# Binding a loop and its flanking helices on an alpha/beta hydrolase

A phenylalanine in a surface loop, flanked by helices bearing glutamines and aliphatic side chains, marks this site on an alpha/beta hydrolase fold domain protein from the Terrabacteria group. The binder is a 71-residue miniprotein. All structures and effects described here come from computation, not from experiment.

Target: MPLNDQTQLILNQIKTLGLPPLNELEPIQAREQAAQADQFSHKPEPVARVENRLIPGSTVDIPIRIYTPAGNPPFPILVFFHGGGWVIGSLDAVDSICRTLANQAGCIVVSVDYRLAPEHKFPAAVEDAYTAIEWVAKNAASFQGDPKRIAVGGDSAGGNLAAVVALLSRDRNFPSLSYQVLFYPATQYGFDTDSHRQNGKDYLLTTELLVWFWHHYLSSAADGQNPQASPLLAGDLSNLPPALIITPEYDPLRDEGEAYGMRLQKAGVSVRMTRYDGTIHGFVGMAHVLDQGREALAEAAVALQSQFT

Starting binder: GKYTREDLEMIAEEARRLLRERGVDPRKMTPYQLFAFIMSYLADFLREHGLSPFFDEEEFKELVRLIREER

Folding the sequences together gives this model.
Amino acid sequence: MPLNDQTQLILNQIKTLGLPPLNELEPIQAREQAAQADQFSHKPEPVARVENRLIPGSTVDIPIRIYTPAGNPPFPILVFFHGGGWVIGSLDAVDSICRTLANQAGCIVVSVDYRLAPEHKFPAAVEDAYTAIEWVAKNAASFQGDPKRIAVGGDSAGGNLAAVVALLSRDRNFPSLSYQVLFYPATQYGFDTDSHRQNGKDYLLTTELLVWFWHHYLSSAADGQNPQASPLLAGDLSNLPPALIITPEYDPLRDEGEAYGMRLQKAGVSVRMTRYDGTIHGFVGMAHVLDQGREALAEAAVALQSQFT
Amino acid sequence: GKYTREDLEMIAEEARRLLRERGVDPRKMTPYQLFAFIMSYLADFLREHGLSPFFDEEEFKELVRLIREER
């Protein structure tokens, strides 16, 4: 399918800003550039409560933001990991996604501010993501959550972390996870898929930018073979939570996201895979101006609600 | 562009009104921050007036100038 009109207009508008490509900047500068619009990149949808906490981490405390919907506690919980190639991104960058999911799924959303690369290379973000899930399971009552109904989710690199946390939770037999929501996840280190060849240059997320993100995240290429960086390479995908995997057509990560879904299905996991034609990586974060972003959030909210009842 | 000068003036006035309500000085915002603000906070206003939230380069430059009240 061709790019839809809304997506083409977004790409044209971004081009007029004339910003340097993130992969031409030092990581601190890239993070600062991406953060400049976070305060203004979303219109806050009201939720019943938003609170910030610090939870104990392995080396430093981990900031989290807890979004509570209207209704009667205890609520099911979605733990959410933001995107940004493990180098950029923040709690503020996904604030609107978290509010929409909390309201539409009727669940608490816990957004996690995991340590970023290259200051904290792989596996620091994985350690923080799992620490957050473990804390949520042990402390759910302190924020009106139900520890028996916990899902994980994330976008892009955050989807990678959600998939990896699901593997760790299975392998460590704690906590029990009800569902995983993976928005265009990175699932394998590597750049040699058809979607990288087809979509790697002109659709916002580029192969060159992905090379830059992985370079900062990994200490060496050998780390890319570790299933905690590349969940698609895990030897055993059985007994994982049911999954929703959402991929945009014009995304270098499309094929690896769908390959992960297919491997999960072959391992006996219940999976829904939905490809959104005519749109690009990151479209869920643009729900205020892209119809398909709203549609994908609504699909995720319906899937979460179904799994939690 | 498809926007008249009157369209851009109306959009700029609404943007300034919303920024004043938040205590934010548009002259201290980068064009990227103004773009993000318009896309996030004015999308419903634009739809209600039959306007697209997307601007060509010349329209966007003029809109930034009008929001900042530059001469």

Each design is compared with the working design, the best so far, which changes only where stated.

## The binder's second helix and adjoining loop

The first design pairs F35Y, in the binder's second helix, with F54E, in the following loop, and is predicted to diminish binding. Originally, F35 rests against target Q13 and L17, and F54 against target L9 and I10. The variant cannot be placed reliably, so its contacts are unknown, but a hydroxyl and a charge may suit these largely nonpolar surfaces poorly.

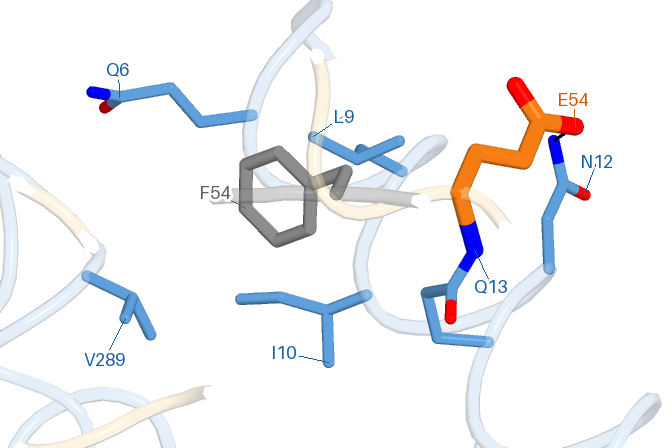
Binder F54E near target L9, I10 and Q13, with the old side chain gray, the new one orange and target residues blue. The close-ups each come from a single predicted structure, whose polar contacts are dashed; the text goes by what most predictions agree on, which may be fewer bonds.

Y32F, A36L and R47E, all in the second helix, are together also predicted to diminish binding. Beforehand, Y32 meets target L17, L19 and A37, A36 nestles against target A37, F40 and S41, and R47 grazes target H288. Again no dependable pose emerges, although leucine could plausibly crowd the space that alanine occupies.

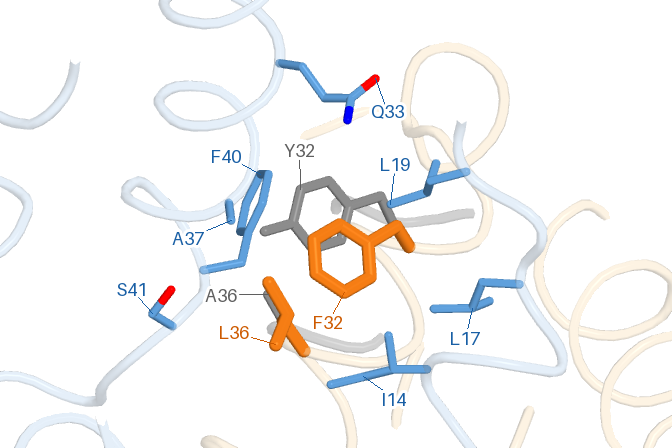
Binder Y32F and A36L among target L17, L19, A37, F40 and S41.

Y32L with S40G, in the same helix, is predicted to boost binding and becomes the working design. Leucine gives up target L17, keeps L19 and A37, and adds target Q33 and Q36. Glycine forfeits the serine's hydrogen bonds to the target backbone at F40, S41 and H42. Elsewhere, binder R22 reaches target F40 and binder F35 reaches target I14. Smaller side chains may let the helix settle better, though neither replacement is isolated.

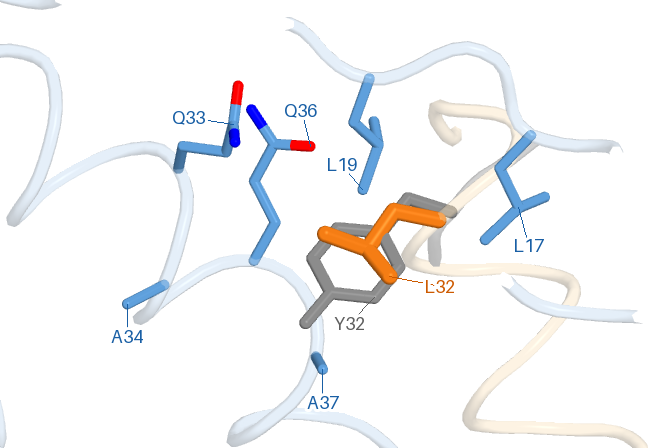
Binder Y32L beside target L17, L19, Q33, Q36 and A37.

Combining L32Y, M39I and G40N along this helix is predicted to diminish binding sharply. Tyrosine trades target Q33 for L17, and isoleucine only skims target H288 and V289, whereas methionine lay against Q13 and V289. Asparagine hydrogen-bonds to the backbone of target S41, but the new contacts of binder R22 and F35 disappear. Added bulk may undo the closer fit.

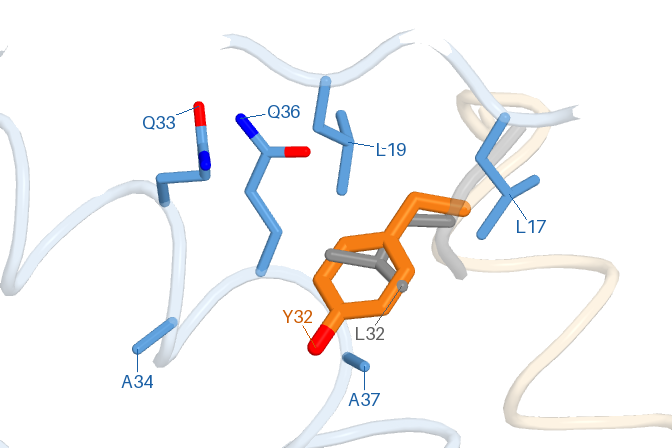
Binder L32Y beside target L17, L19, Q33 and A37.

Q33M with R47G, near opposite ends of the helix, is predicted to leave binding essentially unchanged. Methionine still touches target Q36 and F40 but loses the glutamine's hydrogen bond to target Q39. Glycine removes both a hydrogen bond to the backbone of target H288 and a potential repulsion from target R294, while binder G40 gains a backbone bond with target K43. These effects may cancel.

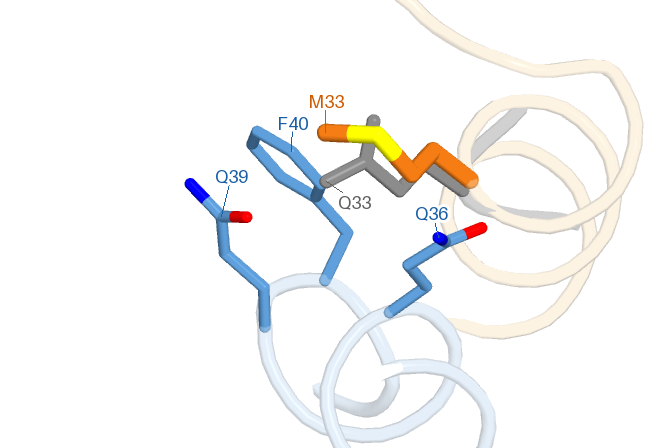
Binder Q33M next to target Q36, Q39 and F40.

## The target's N-terminal helix and central loop

F54Y in the loop and F60V in the third helix are jointly predicted to diminish binding. Binder F54 spans target Q6, L9, I10 and V289, but tyrosine retains only L9. Valine loses the phenylalanine's contact with target L17 and merely brushes Q13 and T16. The hydroxyl probably fits poorly, valine may be too short, or both.

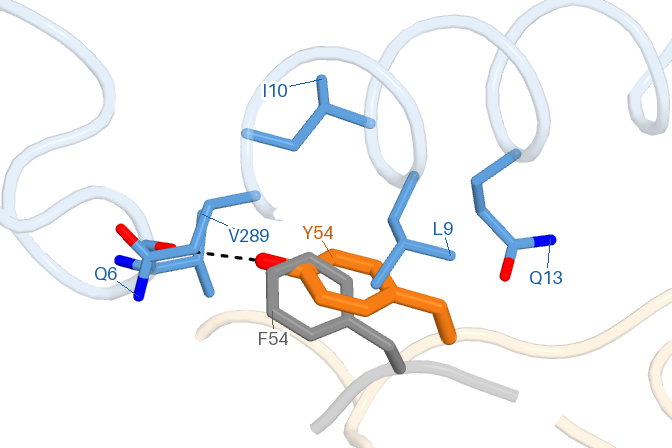
Binder F54Y with target Q6, L9, I10 and V289.

A36S in the second helix, with F55S in the loop, is predicted to boost binding, and both are carried forward. Where alanine touched target A37 and F40, S36 hydrogen-bonds to the A37 backbone, apparently adding a polar anchor with little bulk. Binder position 55 loses its backbone bond to target Q13. Binder F54 takes that bond over but leaves target Q6, L9 and I10, so the contacts only partly explain the gain.

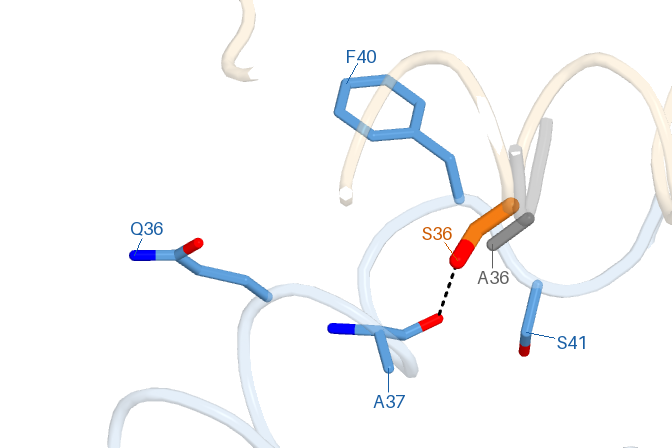
Binder A36S beside target Q36, A37, F40 and S41.

S52P in the loop and E57P in the third helix are predicted to diminish binding. Position 52 loses its faint contact with target L9 and Q13, while P57 meets target T16 as glutamate did. Hydrogen bonds from binder F54 to target Q13 and binder R47 to target H288 vanish, suggesting that proline's rigidity shifts the backbone unfavorably.

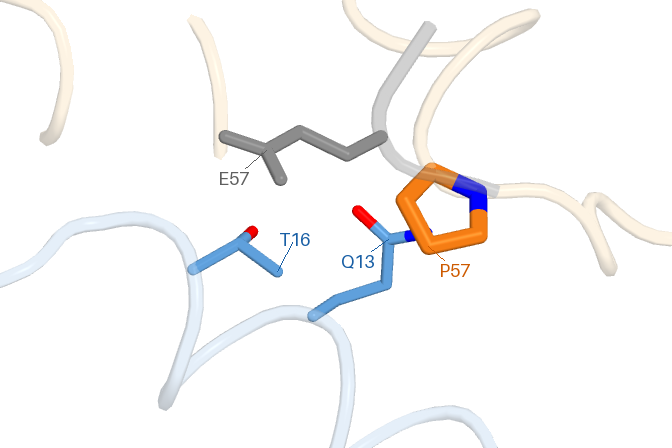
Binder E57P near target Q13 and T16, with the old binder laid onto the new pose.

For F35I and F60L, in the second and third helices, the prediction is greatly diminished binding. Binder F35 covers target Q13, I14 and L17, whereas isoleucine reaches only L17. Leucine at position 60 loses L17 and finds no lasting partner. Both replacements remain hydrophobic, so the reach and flat shape of the rings probably matter.

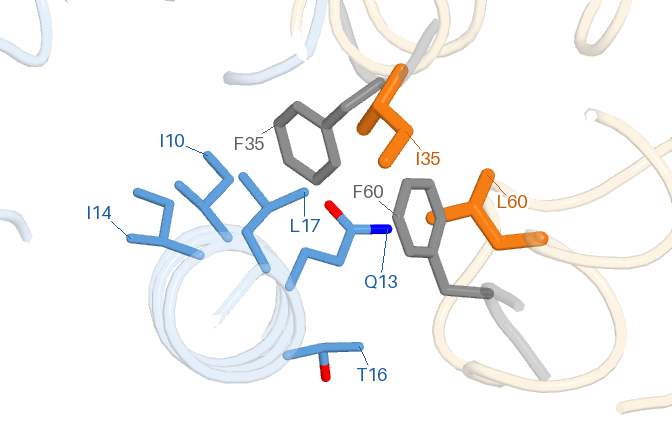
Binder F35I and F60L facing target Q13, I14 and L17.

## Around target A37 and F40

L32F and Q33F, neighbors in the second helix, are predicted to diminish binding substantially. Binder F32 gains target L17 but loses A37. Binder F33 keeps target F40 but gives up Q36 and the hydrogen bond to Q39. Binder S36 also loses its bond to target A37, as though the rings prop the helix away.

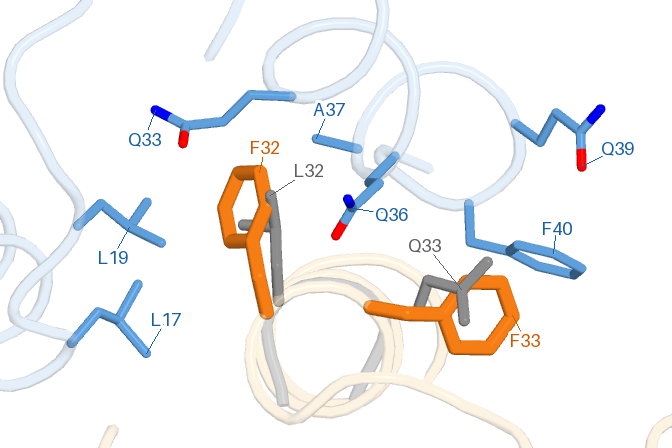
Binder L32F and Q33F among target L17, L19, Q36, A37, Q39 and F40.

R22M in the first helix and S36Y in the second are predicted to diminish binding. Methionine touches target F40 just as arginine did. Tyrosine spreads across target Q36, A37 and S41 without the serine's hydrogen bond, and binder L32 loses target Q33 and A37. As with leucine earlier, position 36 seems short of room.

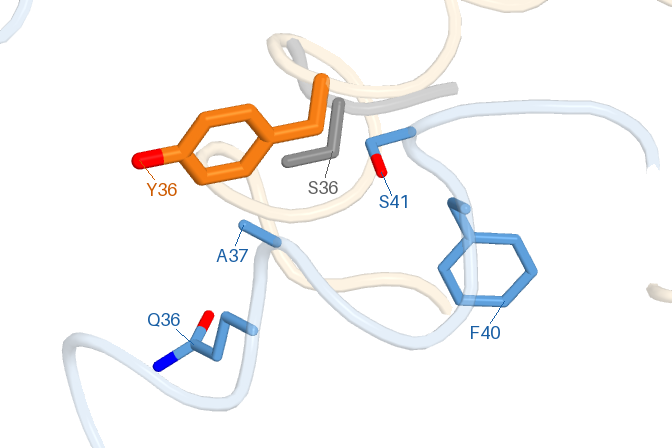
Binder S36Y against target Q36, A37 and S41.

R22Y in the first helix, with F37V and A43S in the second, is predicted to boost binding and gives the next working design. Positions 22 and 37 both keep contact with target F40, binder L19 joins them, and binder Y41 forms a backbone hydrogen bond with it. S43 touches target H288 more lightly than alanine did. Moving the aromatic ring from position 37 to 22 may enclose F40 better, though individual contributions are unresolved.

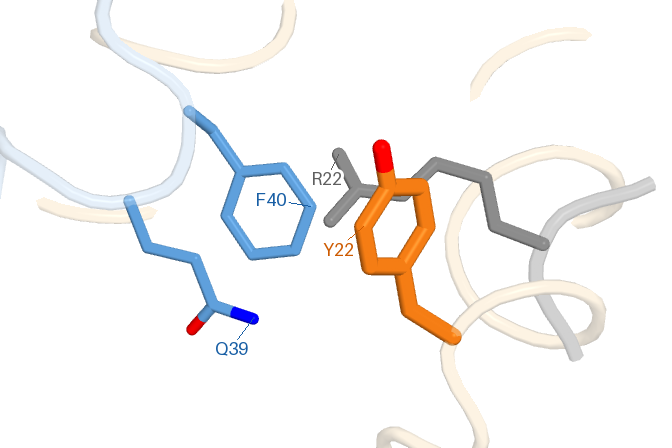
Binder R22Y beside target Q39 and F40.

## Between target Q13 and V289

R16K in the first helix and M39N in the second are predicted to diminish binding. Position 16 has no lasting target contact either way. Methionine lightly touches target I10, Q13, H288 and V289, and asparagine all but I10. Such faint contacts explain little, though a polar amide may be unwelcome here.

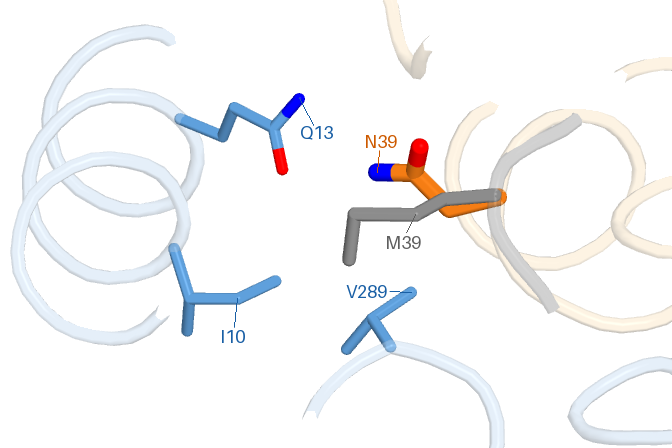
Binder M39N near target I10, Q13 and V289.

F35M and M39N in the second helix, together with P53I in the loop, are likewise predicted to diminish binding. M35 preserves the ring's contacts with target Q13 and L17, and the previously marginal position 39 now hydrogen-bonds to Q13. Isoleucine adds target L9, I10 and Q13 to the proline's V289. However, binder L32 slips from target L19 and Q33 toward L17, which may offset these additions.

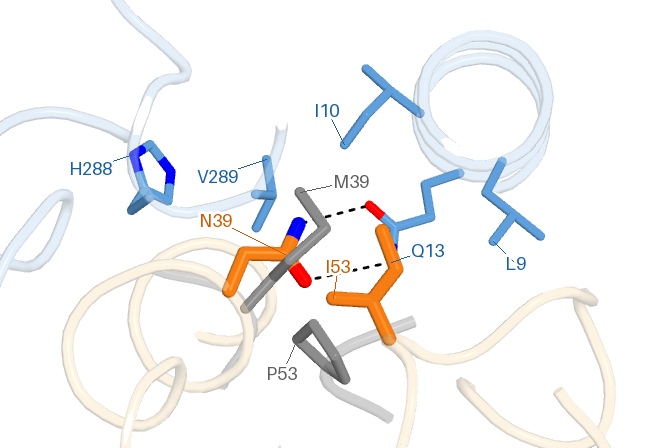
Binder P53I and M39N among target L9, I10, Q13 and V289.

## What the target favors

The best design carries R22Y, Y32L, A36S, F37V, S40G, A43S and F55S. Its interface is modelled with confidence, and it is predicted to bind far better than the starting binder.

Final binder: GKYTREDLEMIAEEARRLLREYGVDPRKMTPLQLFSVIMGYLSDFLREHGLSPFSDEEEFKELVRLIREER

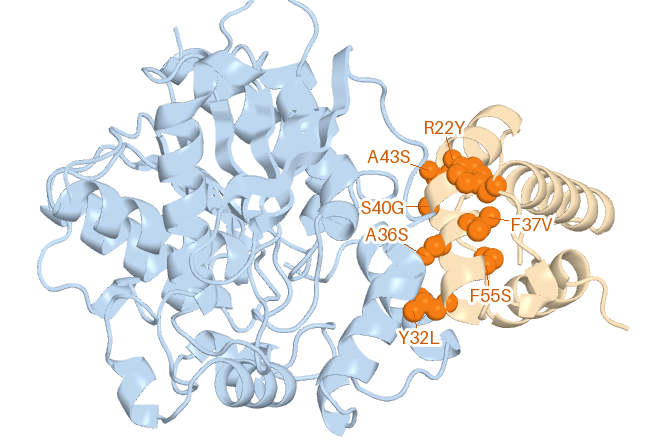
The whole final complex, with the target pale blue, the binder pale orange and side chains that differ from the start as orange spheres.

The predictions favor a hydrophobic cradle for target F40, here formed by binder L18, L19, Y22, M29, V37 and Y41. Along the second helix, they favor leucine at 32 against target L19 and A37, a small hydrogen-bond donor at 36 for the A37 backbone, and glycine at 40. Phenylalanines at binder 35 and 60 cover target L17, while binder F54 lies across target L9, I10 and V289, and binder S55 hydrogen-bonds to target Q13.

Since every design changes several positions, the cautions are inferences. The predictions argue against rings at binder 32, bulk at 36 or 40, replacing M39 or the phenylalanines at 35, 54 and 60, and prolines at 52 and 57. They appear to favor a well-seated second helix over extra hydrogen bonds that come at the expense of fit.